Engineer: The surface in question is a set of helices and neighbouring loops on a DUF7660 domain-containing protein from Bacteroidota, covered by a nanobody.

The target: MGNNTLPEEVTDRKSFVEFCNSLRTEFNADNDSWKNNTLSTFLEALESYANDIQGYYNNNHLGINADIPTWRTFAAILRGASIYE

The starting nanobody: DVQLVESGGGLVQPGGSLRLSCAYSGSVSFIELMDWYRQAPGKERELVAGIFLWYGDDADSTNYADSVKGRFTISRDSAKNTVYLQMNSLKPEDTAVYYCNAKYFKRSGEKNYWGQGTQVTVSS

Predicted starting complex, target first:
């Protein structure tokens, strides 16, 4: 069971499962490190971050397309939802 | 909090090369984007290069100012929590203080952290 909270290392379903475990471990060790530390606030942030993130990529002149559904994109949105305020 | 420390600046002749380093520490798991900015005397701070840390492969995850494309390369070593700026074919107009910047996105914009800067001087 790995401690992988970095979305860049998420390339397939197996590494996505490891990433999710690492997020859960991080939350359980210090849930105040997450800005969105209740189910309701996390789900709200998940919606908002997923909606907003393409604009941030565009504003920073990145070629990332969040409409392409990859395991890394899913991991990035989950990671962002923990802190998006 | 996040702390950033730049190093690698110095004096170099035109056509030369330098590699800048930015070590980041503290609450770093939330940092999304690392940028290099520069500011020459009497000019505004300008973006040089950026890398989105959460997508490791590379052309879509990086951005360069037109003036440095093909000469500068941003990269990272996540094991060392360090971002690099490899600067080749340096010109006198590249003379500036170079700043490392880390950011994460917020609904109201973004949260920024800045290093102290490192001087790069390109002169004969």
């Amino acid at each position: 069971m790995g401690n992988n909270t970095l979305p860049e290392e998420v390339t397939d379903r197996k590494s996505f499962v490891e990433f999710c475990n690492s997020l859960r471990t991080e939350f359980n060790a210090d849930n105040d490190s997450w800005k969105n530390n209740t189910l309701s606030t996390f789900l709200e942030a998940l919606e908002s971050y997923a909606n907003d993130i393409q604009g941030y990529y565009n504003n920073n002149h990145l070629g990332i397309n969040a409409d392409i559904p990859t395991w890394r994109t899913f991991a990035a949105i989950l990671r962002g939802a923990s802190i998006y305020e | 909090d996040v702390q950033l420390v730049e190093s690698g600046g110095g004096l170099v002749q035109p056509g030369g090369s330098l590699r800048l380093s930015c070590a980041y520490s503290g609450s770093v798991s939330f940092i999304e984007l690392m940028d290099w900015y520069r500011q020459a005397p009497g000019k505004e701070r300008e973006l040089v290069a950026g890398i989105f840390l959460w997508y490791g492969d590379d052309a879509d995850s990086t951005n360069y100012a037109d003036s440095v494309k093909g000469r500068f390369t941003i990269s990272r070593d996540s094991a060392k929590n360090t971002v690099y700026l490899q600067m080749n074919s340096l010109k006198p107009e590249d003379t500036a203080v170079y700043y490392c910047n880390a950011k994460y996105f917020k609904r109201s914009g973004e949260k920024n952290y800045w290093g102290q800067g490192t001087q790069v001087t390109v002169s004969s």

Analyst: The structures and binding effects here are a prediction model's presumably reasonable guesses, not measurements. Numbering runs sequentially along each chain, with no antibody scheme. Every substitution is in the binder, and each variant is compared with the parent, the best design so far.

Engineer: Would phenylalanine 30 to tyrosine, glycine 56 to aspartate and arginine 107 to alanine change binding?

Analyst: Yes, it is predicted to be much weaker. Tyr30 gains a hydrogen bond to the target's Ser33 backbone, and Asp56 a salt bridge to target Arg72. But in CDR3, Arg107 hydrogen-bonds to the target's Ser48, Tyr84 and Glu85, whereas alanine only rests against Tyr84. That loss may outweigh the gains.

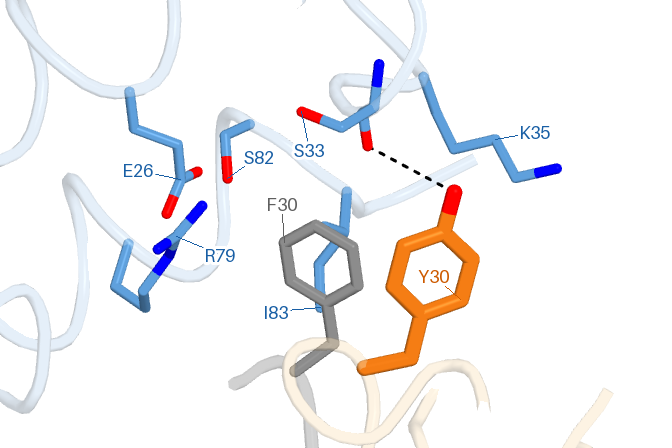
Phenylalanine 30 to tyrosine near target Ser33, Lys35 and Ile83, with the old side chain gray, the new one orange and target residues blue. Throughout, dashed lines are the polar contacts of just the one model drawn; the text goes by what most predictions agree on, which may be fewer bonds.

Engineer: Would I regret ordering leucine 53 to phenylalanine, tyrosine 55 to glutamate and arginine 107 to glutamate?

Analyst: Probably; predicted binding gets far worse, with no reliable placement of the binder. Leu53 hardly meets the target, but Tyr55 lies against its Ile64, Arg72 and Ala76. Losing that ring could hurt, as could putting an acid beside target Glu85.

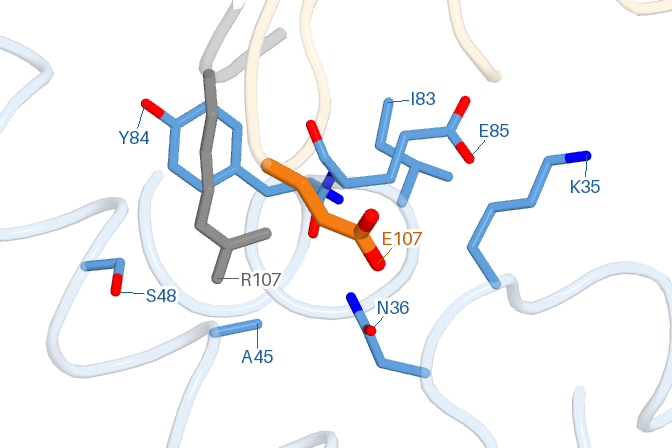
Arginine 107 to glutamate, overlaid on the parent's pose, near target Ser48, Tyr84 and Glu85.

Engineer: Say what phenylalanine 105 to tyrosine and glycine 109 to leucine do to the interaction.

Analyst: They loosen it greatly in the prediction, leaving the pose uncertain. Phe105 nestles against the target's Ile53 and Tyr56, where a hydroxyl may be unwelcome. Leucine might also strain the loop, but no new contacts are available to settle it.

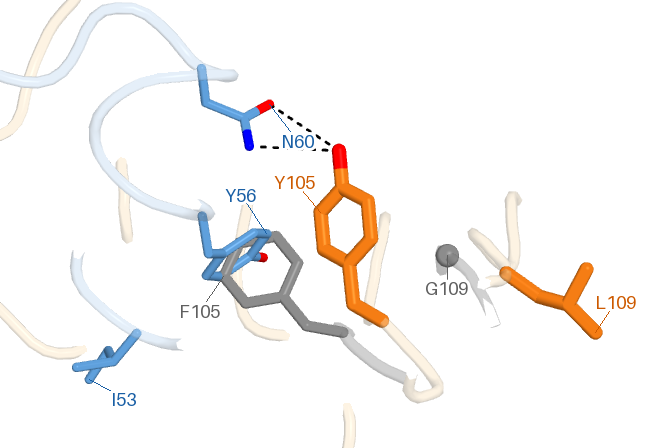
Phenylalanine 105 to tyrosine and glycine 109 to leucine, with target Ile53, Tyr56 and Asn60.

Engineer: Suppose I introduce tryptophan 54 to tyrosine, lysine 106 to valine and arginine 107 to lysine. What happens?

Analyst: Predicted binding stays put. In CDR2, Tyr54 keeps the target's Pro7, Ala76 and Arg79, trading Gly80 for Leu6. Val106 retains the backbone bond to target Tyr56, and Lys107 loses some hydrogen bonds but pairs with target Glu44. Keeping a ring at 54 and a positive charge at 107 may suffice.

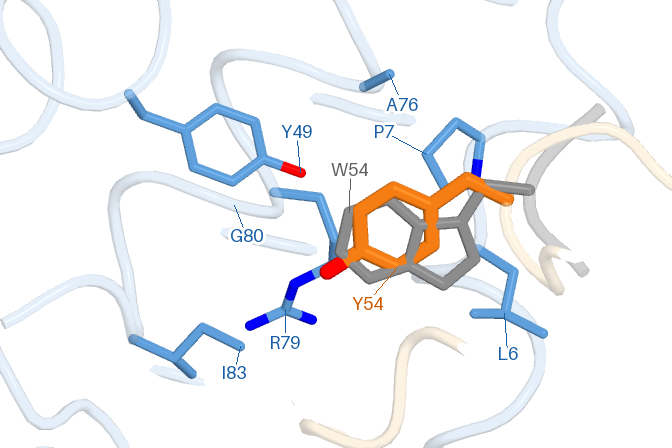
Tryptophan 54 to tyrosine among target Leu6, Pro7, Ala76 and Arg79.

Engineer: How do phenylalanine 30 to isoleucine, tyrosine 104 to methionine and glycine 109 to phenylalanine look?

Analyst: Unremarkable, with modelled binding about unchanged. Ile30 keeps only the target's Ile83, Met104 loses hold of that residue, and Phe109 merely grazes target Tyr56. The old rings seem dispensable, and position 109 can evidently accept bulk.

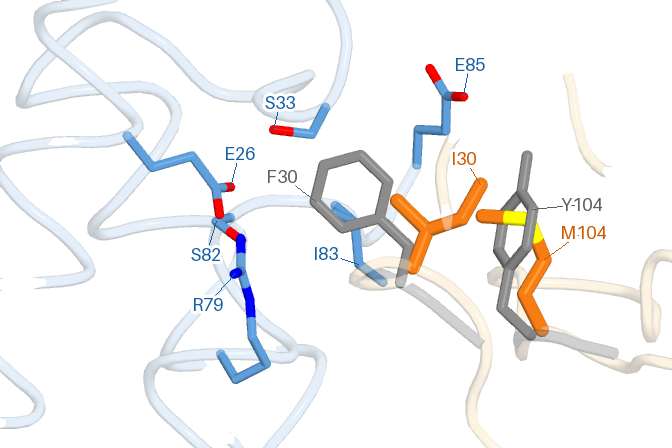
Phenylalanine 30 to isoleucine and tyrosine 104 to methionine, near target Ile83 and Glu85.

Engineer: Would glutamate 32 to tryptophan and phenylalanine 52 to isoleucine make any difference?

Analyst: Yes, binding is expected to be far weaker. Trp32 reaches the target's Tyr56, Tyr57 and Leu62 but gives up glutamate's hydrogen bond to Tyr49. Ile52 loses target Ile64, and the binder's Phe105 parts from target Ile53. The added bulk may disturb an existing fit.

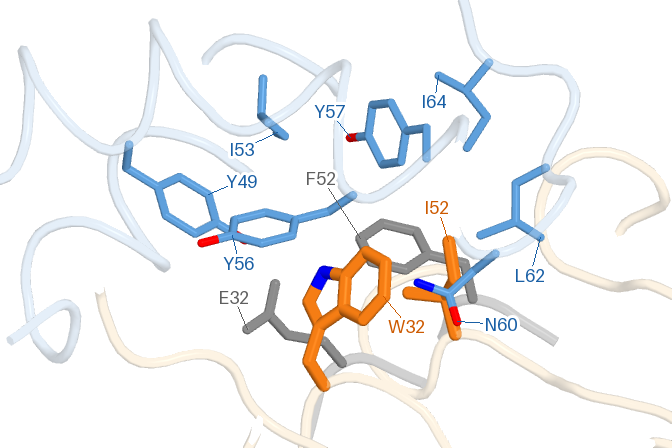
Glutamate 32 to tryptophan and phenylalanine 52 to isoleucine, with target Tyr49, Tyr57, Leu62 and Ile64.

Engineer: Would I regret phenylalanine 30 to tryptophan with arginine 107 to lysine?

Analyst: Not really; predicted binding is essentially unchanged. Trp30 hydrogen-bonds to the target's Ser33 backbone and exchanges Arg79 for Lys35. Lys107 again pairs with target Glu44, suggesting that either basic residue serves.

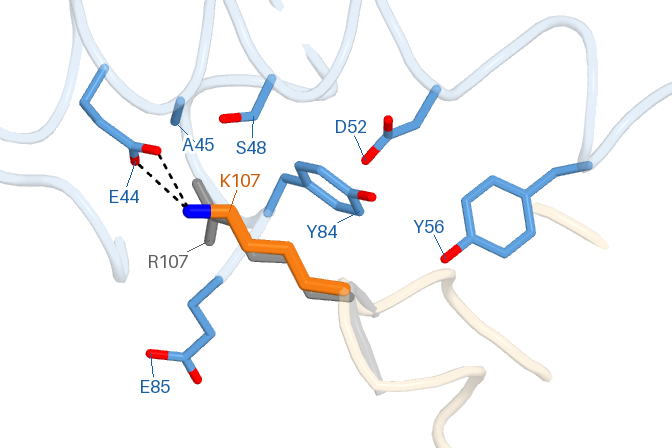
Arginine 107 to lysine near target Glu44, Tyr84 and Glu85.

Engineer: Tell me what serine 29 to arginine and tyrosine 55 to phenylalanine do.

Analyst: They tighten the modelled interaction, and this variant becomes the parent. In CDR1, serine scarcely reaches the target, whereas Arg29 forms a salt bridge with its Glu26 and hydrogen bonds with Ser82 and Arg79, despite the latter's like charge. Phe55 loses the bond to target Thr73 but adds Pro7 to its nonpolar contacts. The binder's Asp58 also pairs with target Arg72. Either substitution could be responsible.

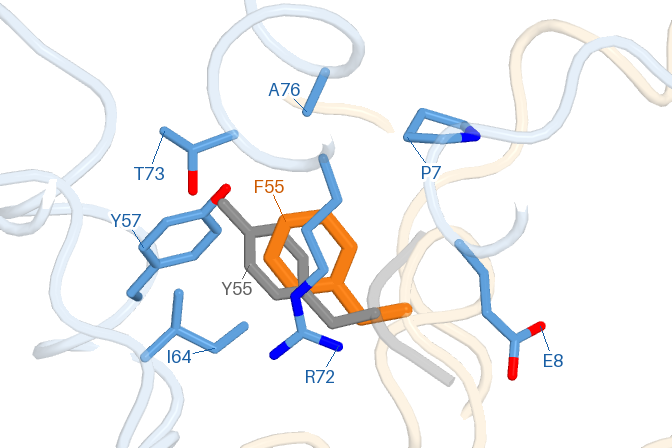
Tyrosine 55 to phenylalanine among target Pro7, Ile64, Arg72, Thr73 and Ala76.

Engineer: What happens if I introduce phenylalanine 30 to leucine and tyrosine 104 to histidine?

Analyst: Predicted binding increases, so both carry forward. Leu30 adds the target's Lys35 to its Ile83 contact. His104 keeps tyrosine's hydrogen bond to target Glu85, and also touches Ile83 and bonds to its backbone. The smaller side chains may fit together better around that isoleucine.

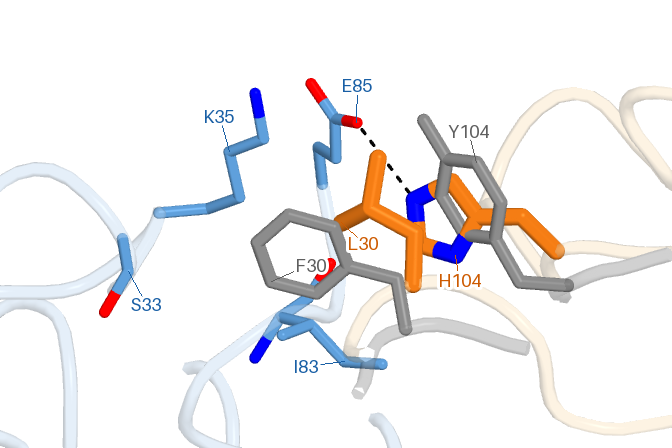
Phenylalanine 30 to leucine and tyrosine 104 to histidine, with target Lys35, Ile83 and Glu85.

Engineer: How do glutamate 32 to tyrosine and lysine 106 to tyrosine look?

Analyst: Very poor; predicted binding deteriorates sharply, without a trustworthy pose. In the parent, Glu32 bonds to the target's Tyr49 and Lys106 lies beside its Glu85. Valine is tolerated at 106 in an earlier variant, so I suspect the rings more than the lost lysine.

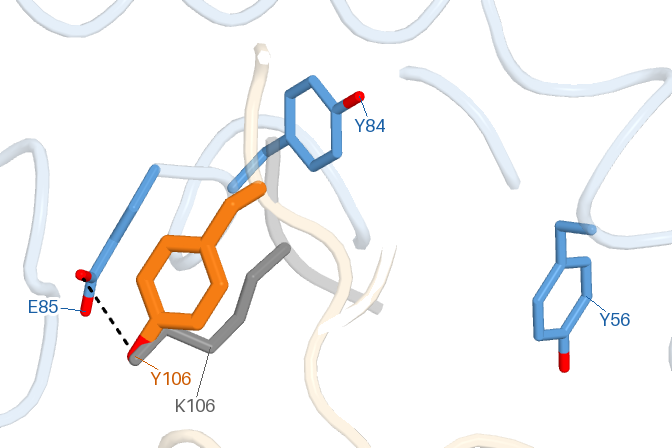
Lysine 106 to tyrosine near target Tyr56, Tyr84 and Glu85.

Engineer: Would phenylalanine 52 to glycine and phenylalanine 55 to leucine alter binding?

Analyst: Yes, it is computed to be weaker. Gly52 all but abandons the target's Tyr57, Leu62 and Ile64, and Leu55 swaps its old contacts for Tyr57 alone. The binder's Trp54 also loses its backbone bond to target Glu8. The rings probably help seat CDR2.

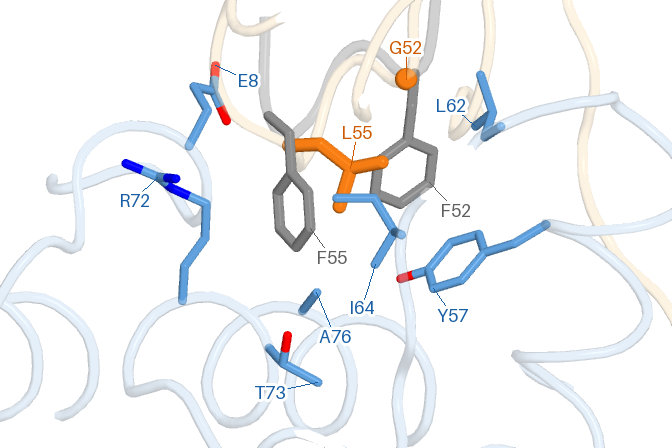
Phenylalanine 55 to leucine and phenylalanine 52 to glycine, near target Tyr57, Leu62, Ile64 and Ala76.

Engineer: Are lysine 103 to serine and glycine 109 to arginine an order I'd regret?

Analyst: Probably; expected binding falls a long way. The old residues only brush the target, and the new ones make no lasting contact, so direct contacts explain little. His104 and Arg107 lose bonds to the target's Ile83 and Tyr84 backbone, hinting at a change in CDR3's shape.

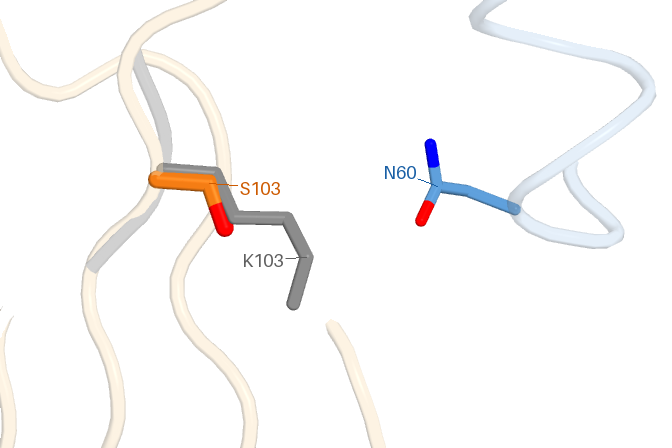
Lysine 103 to serine near target Asn60.

Engineer: Say what leucine 30 to phenylalanine, lysine 103 to arginine and lysine 106 to glutamate do.

Analyst: They loosen the predicted interaction. Phe30 keeps leucine's partners, and Arg103 gains a hydrogen bond to the target's Asn60. Glu106, however, loses the backbone bond to target Tyr56 and sits near Glu85, making repulsion a plausible contributor.

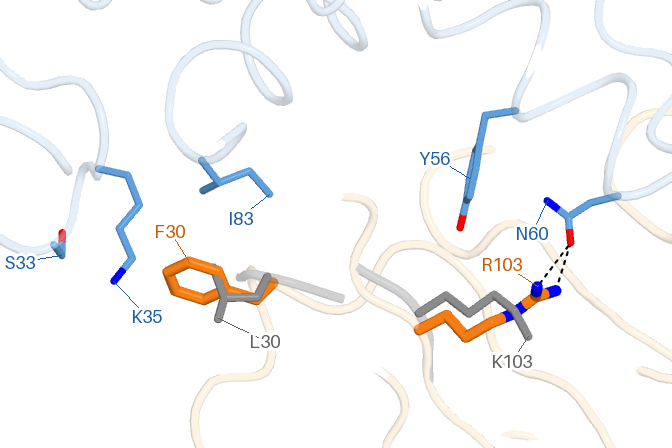
Leucine 30 to phenylalanine and lysine 103 to arginine, with target Lys35, Asn60 and Ile83.

Engineer: Suppose I introduce leucine 33 to histidine, tryptophan 54 to phenylalanine and lysine 106 to arginine.

Analyst: Modelled binding increases, making this the parent. His33 still meets the target's Asn60 and Leu62, and Arg106 keeps lysine's contacts. Phe54 trades target Ile83 for Leu6, while the binder's Arg29 gains contact with target Asn4 and Arg79. The smaller ring may seat better, but such modest shifts single out no substitution.

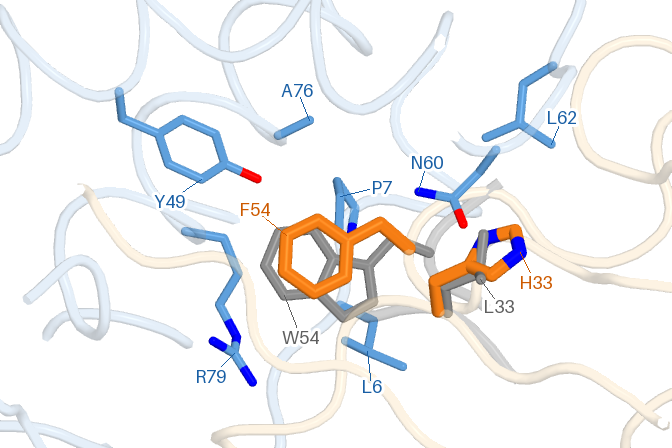
Tryptophan 54 to phenylalanine and leucine 33 to histidine, with target Leu6, Pro7, Asn60, Leu62 and Arg79.

Engineer: How about aspartate 35 to asparagine, phenylalanine 54 to alanine and aspartate 58 to serine?

Analyst: Very poor, with predicted binding much reduced. Ala54 loses the target's Leu6, Arg79 and Gly80, probably leaving a gap, and Ser58 forfeits the salt bridge to its Arg72. Position 35 has little contact either way.

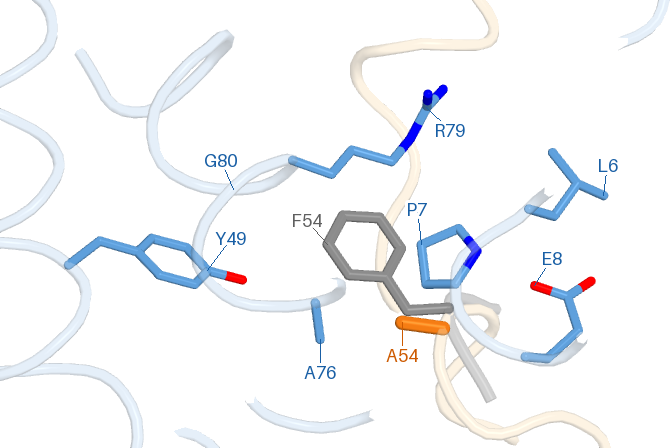
Phenylalanine 54 to alanine among target Leu6, Pro7, Ala76, Arg79 and Gly80.

Engineer: Would phenylalanine 54 to methionine and arginine 107 to histidine bind any differently?

Analyst: Yes, more weakly by prediction. Met54 misses the target's Leu6 and Gly80. His107 finds a hydrogen bond to target Asp52 but loses the Glu44 salt bridge. A flexible chain and a mostly neutral ring seem incomplete replacements.

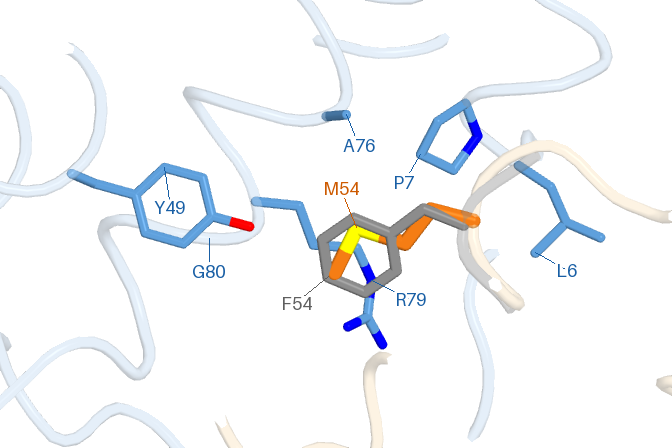
Phenylalanine 54 to methionine near target Leu6, Ala76, Arg79 and Gly80.

Engineer: Would I regret histidine 104 to isoleucine with arginine 107 to aspartate?

Analyst: Probably; computed binding is far worse, and the binder's position is unresolved. Isoleucine cannot offer a side-chain hydrogen bond to the target's Ile83 backbone, and aspartate would presumably be repelled by its Glu44 and Glu85.

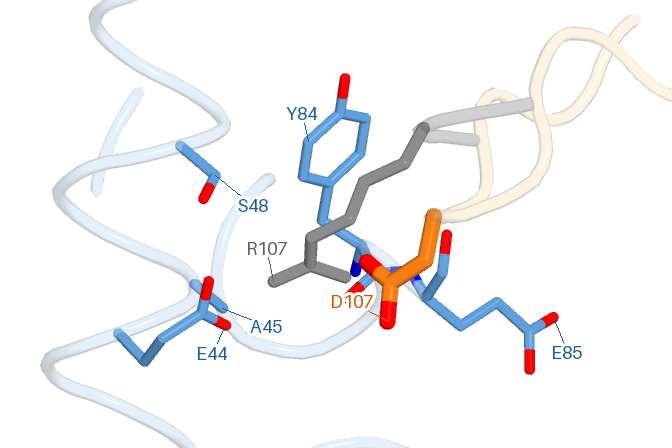
Arginine 107 to aspartate, overlaid on the parent's pose, near target Glu44, Tyr84 and Glu85.

Engineer: What do arginine 29 to lysine and histidine 33 to aspartate do to the interaction?

Analyst: They are predicted to loosen it. Lys29 touches the target's Glu26 and bonds to Ser33, but loses the salt bridge and the bonds to Arg79 and Ser82. Asp33 loses target Leu62. Arginine's broad, branched tip may matter beyond its charge.

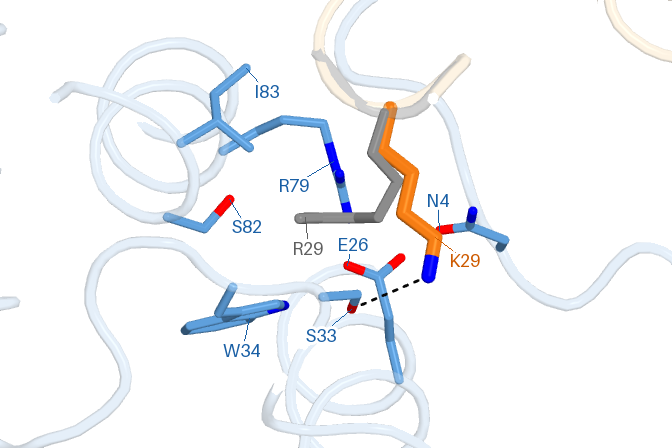
Arginine 29 to lysine near target Glu26, Ser33, Arg79 and Ser82.

Engineer: And if I introduce phenylalanine 54 to isoleucine and aspartate 58 to tyrosine?

Analyst: Expected binding decreases. Ile54 keeps only the target's Ala76 and Arg79, losing even the backbone bond to Glu8. Tyr58 leans on target Arg72 without a salt bridge. Hydrophobicity alone seems insufficient at 54.

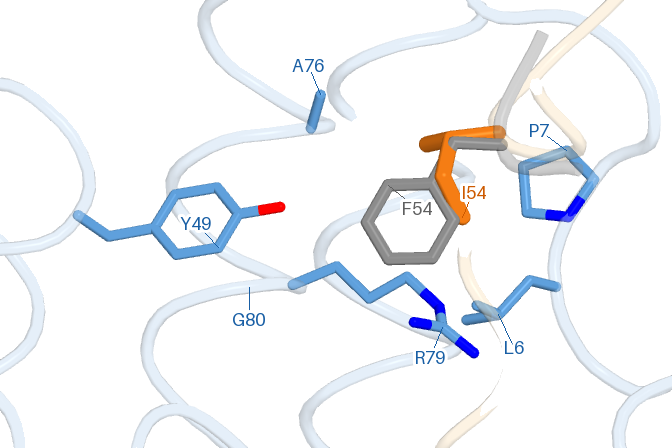
Phenylalanine 54 to isoleucine among target Leu6, Pro7, Ala76 and Arg79.

Engineer: Which design comes out best overall?

Analyst: The one carrying Arg29, Leu30, His33, Phe54, Phe55, His104 and Arg106. It is predicted to bind far better than the start, with a confidently modelled interface.

Its sequence: DVQLVESGGGLVQPGGSLRLSCAYSGSVRLIEHMDWYRQAPGKERELVAGIFLFFGDDADSTNYADSVKGRFTISRDSAKNTVYLQMNSLKPEDTAVYYCNAKHFRRSGEKNYWGQGTQVTVSS

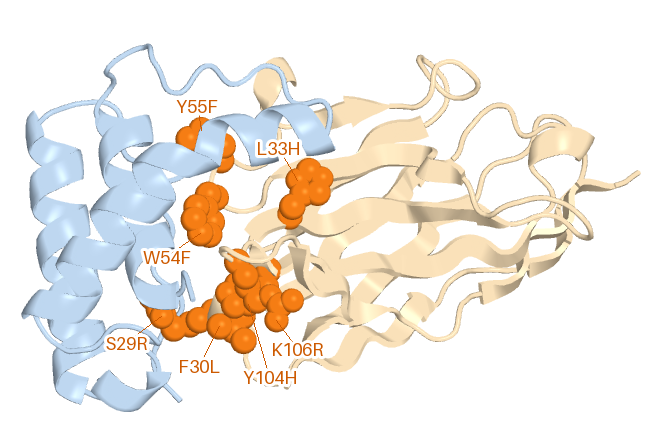
The whole final complex, with the target pale blue, the binder pale orange and side chains that differ from the start as orange spheres.

Engineer: So what does this target want from a binder?

Analyst: Every variant combines substitutions, so individual preferences are inferences. The predictions favor aromatic side chains at binder positions 52, 54 and 55, covering the target's Pro7, Tyr57, Leu62, Ile64 and Ala76, and phenylalanine at 105 against its Ile53 and Tyr56.

Around these, they favor binder Arg29 facing target Glu26, arginine or lysine at 107 near target Glu44 and Glu85, and binder Asp58 opposite target Arg72. Binder Glu32 bonds to target Tyr49, while Leu30 and His104 suit the target's Ile83, though both positions tolerate alternatives.

They disfavor acids at binder positions 106 and 107, alanine at 107, nonaromatic residues at 52, 54 and 55, and large rings at 32. Even positions with little contact, such as 103 and 109, call for care.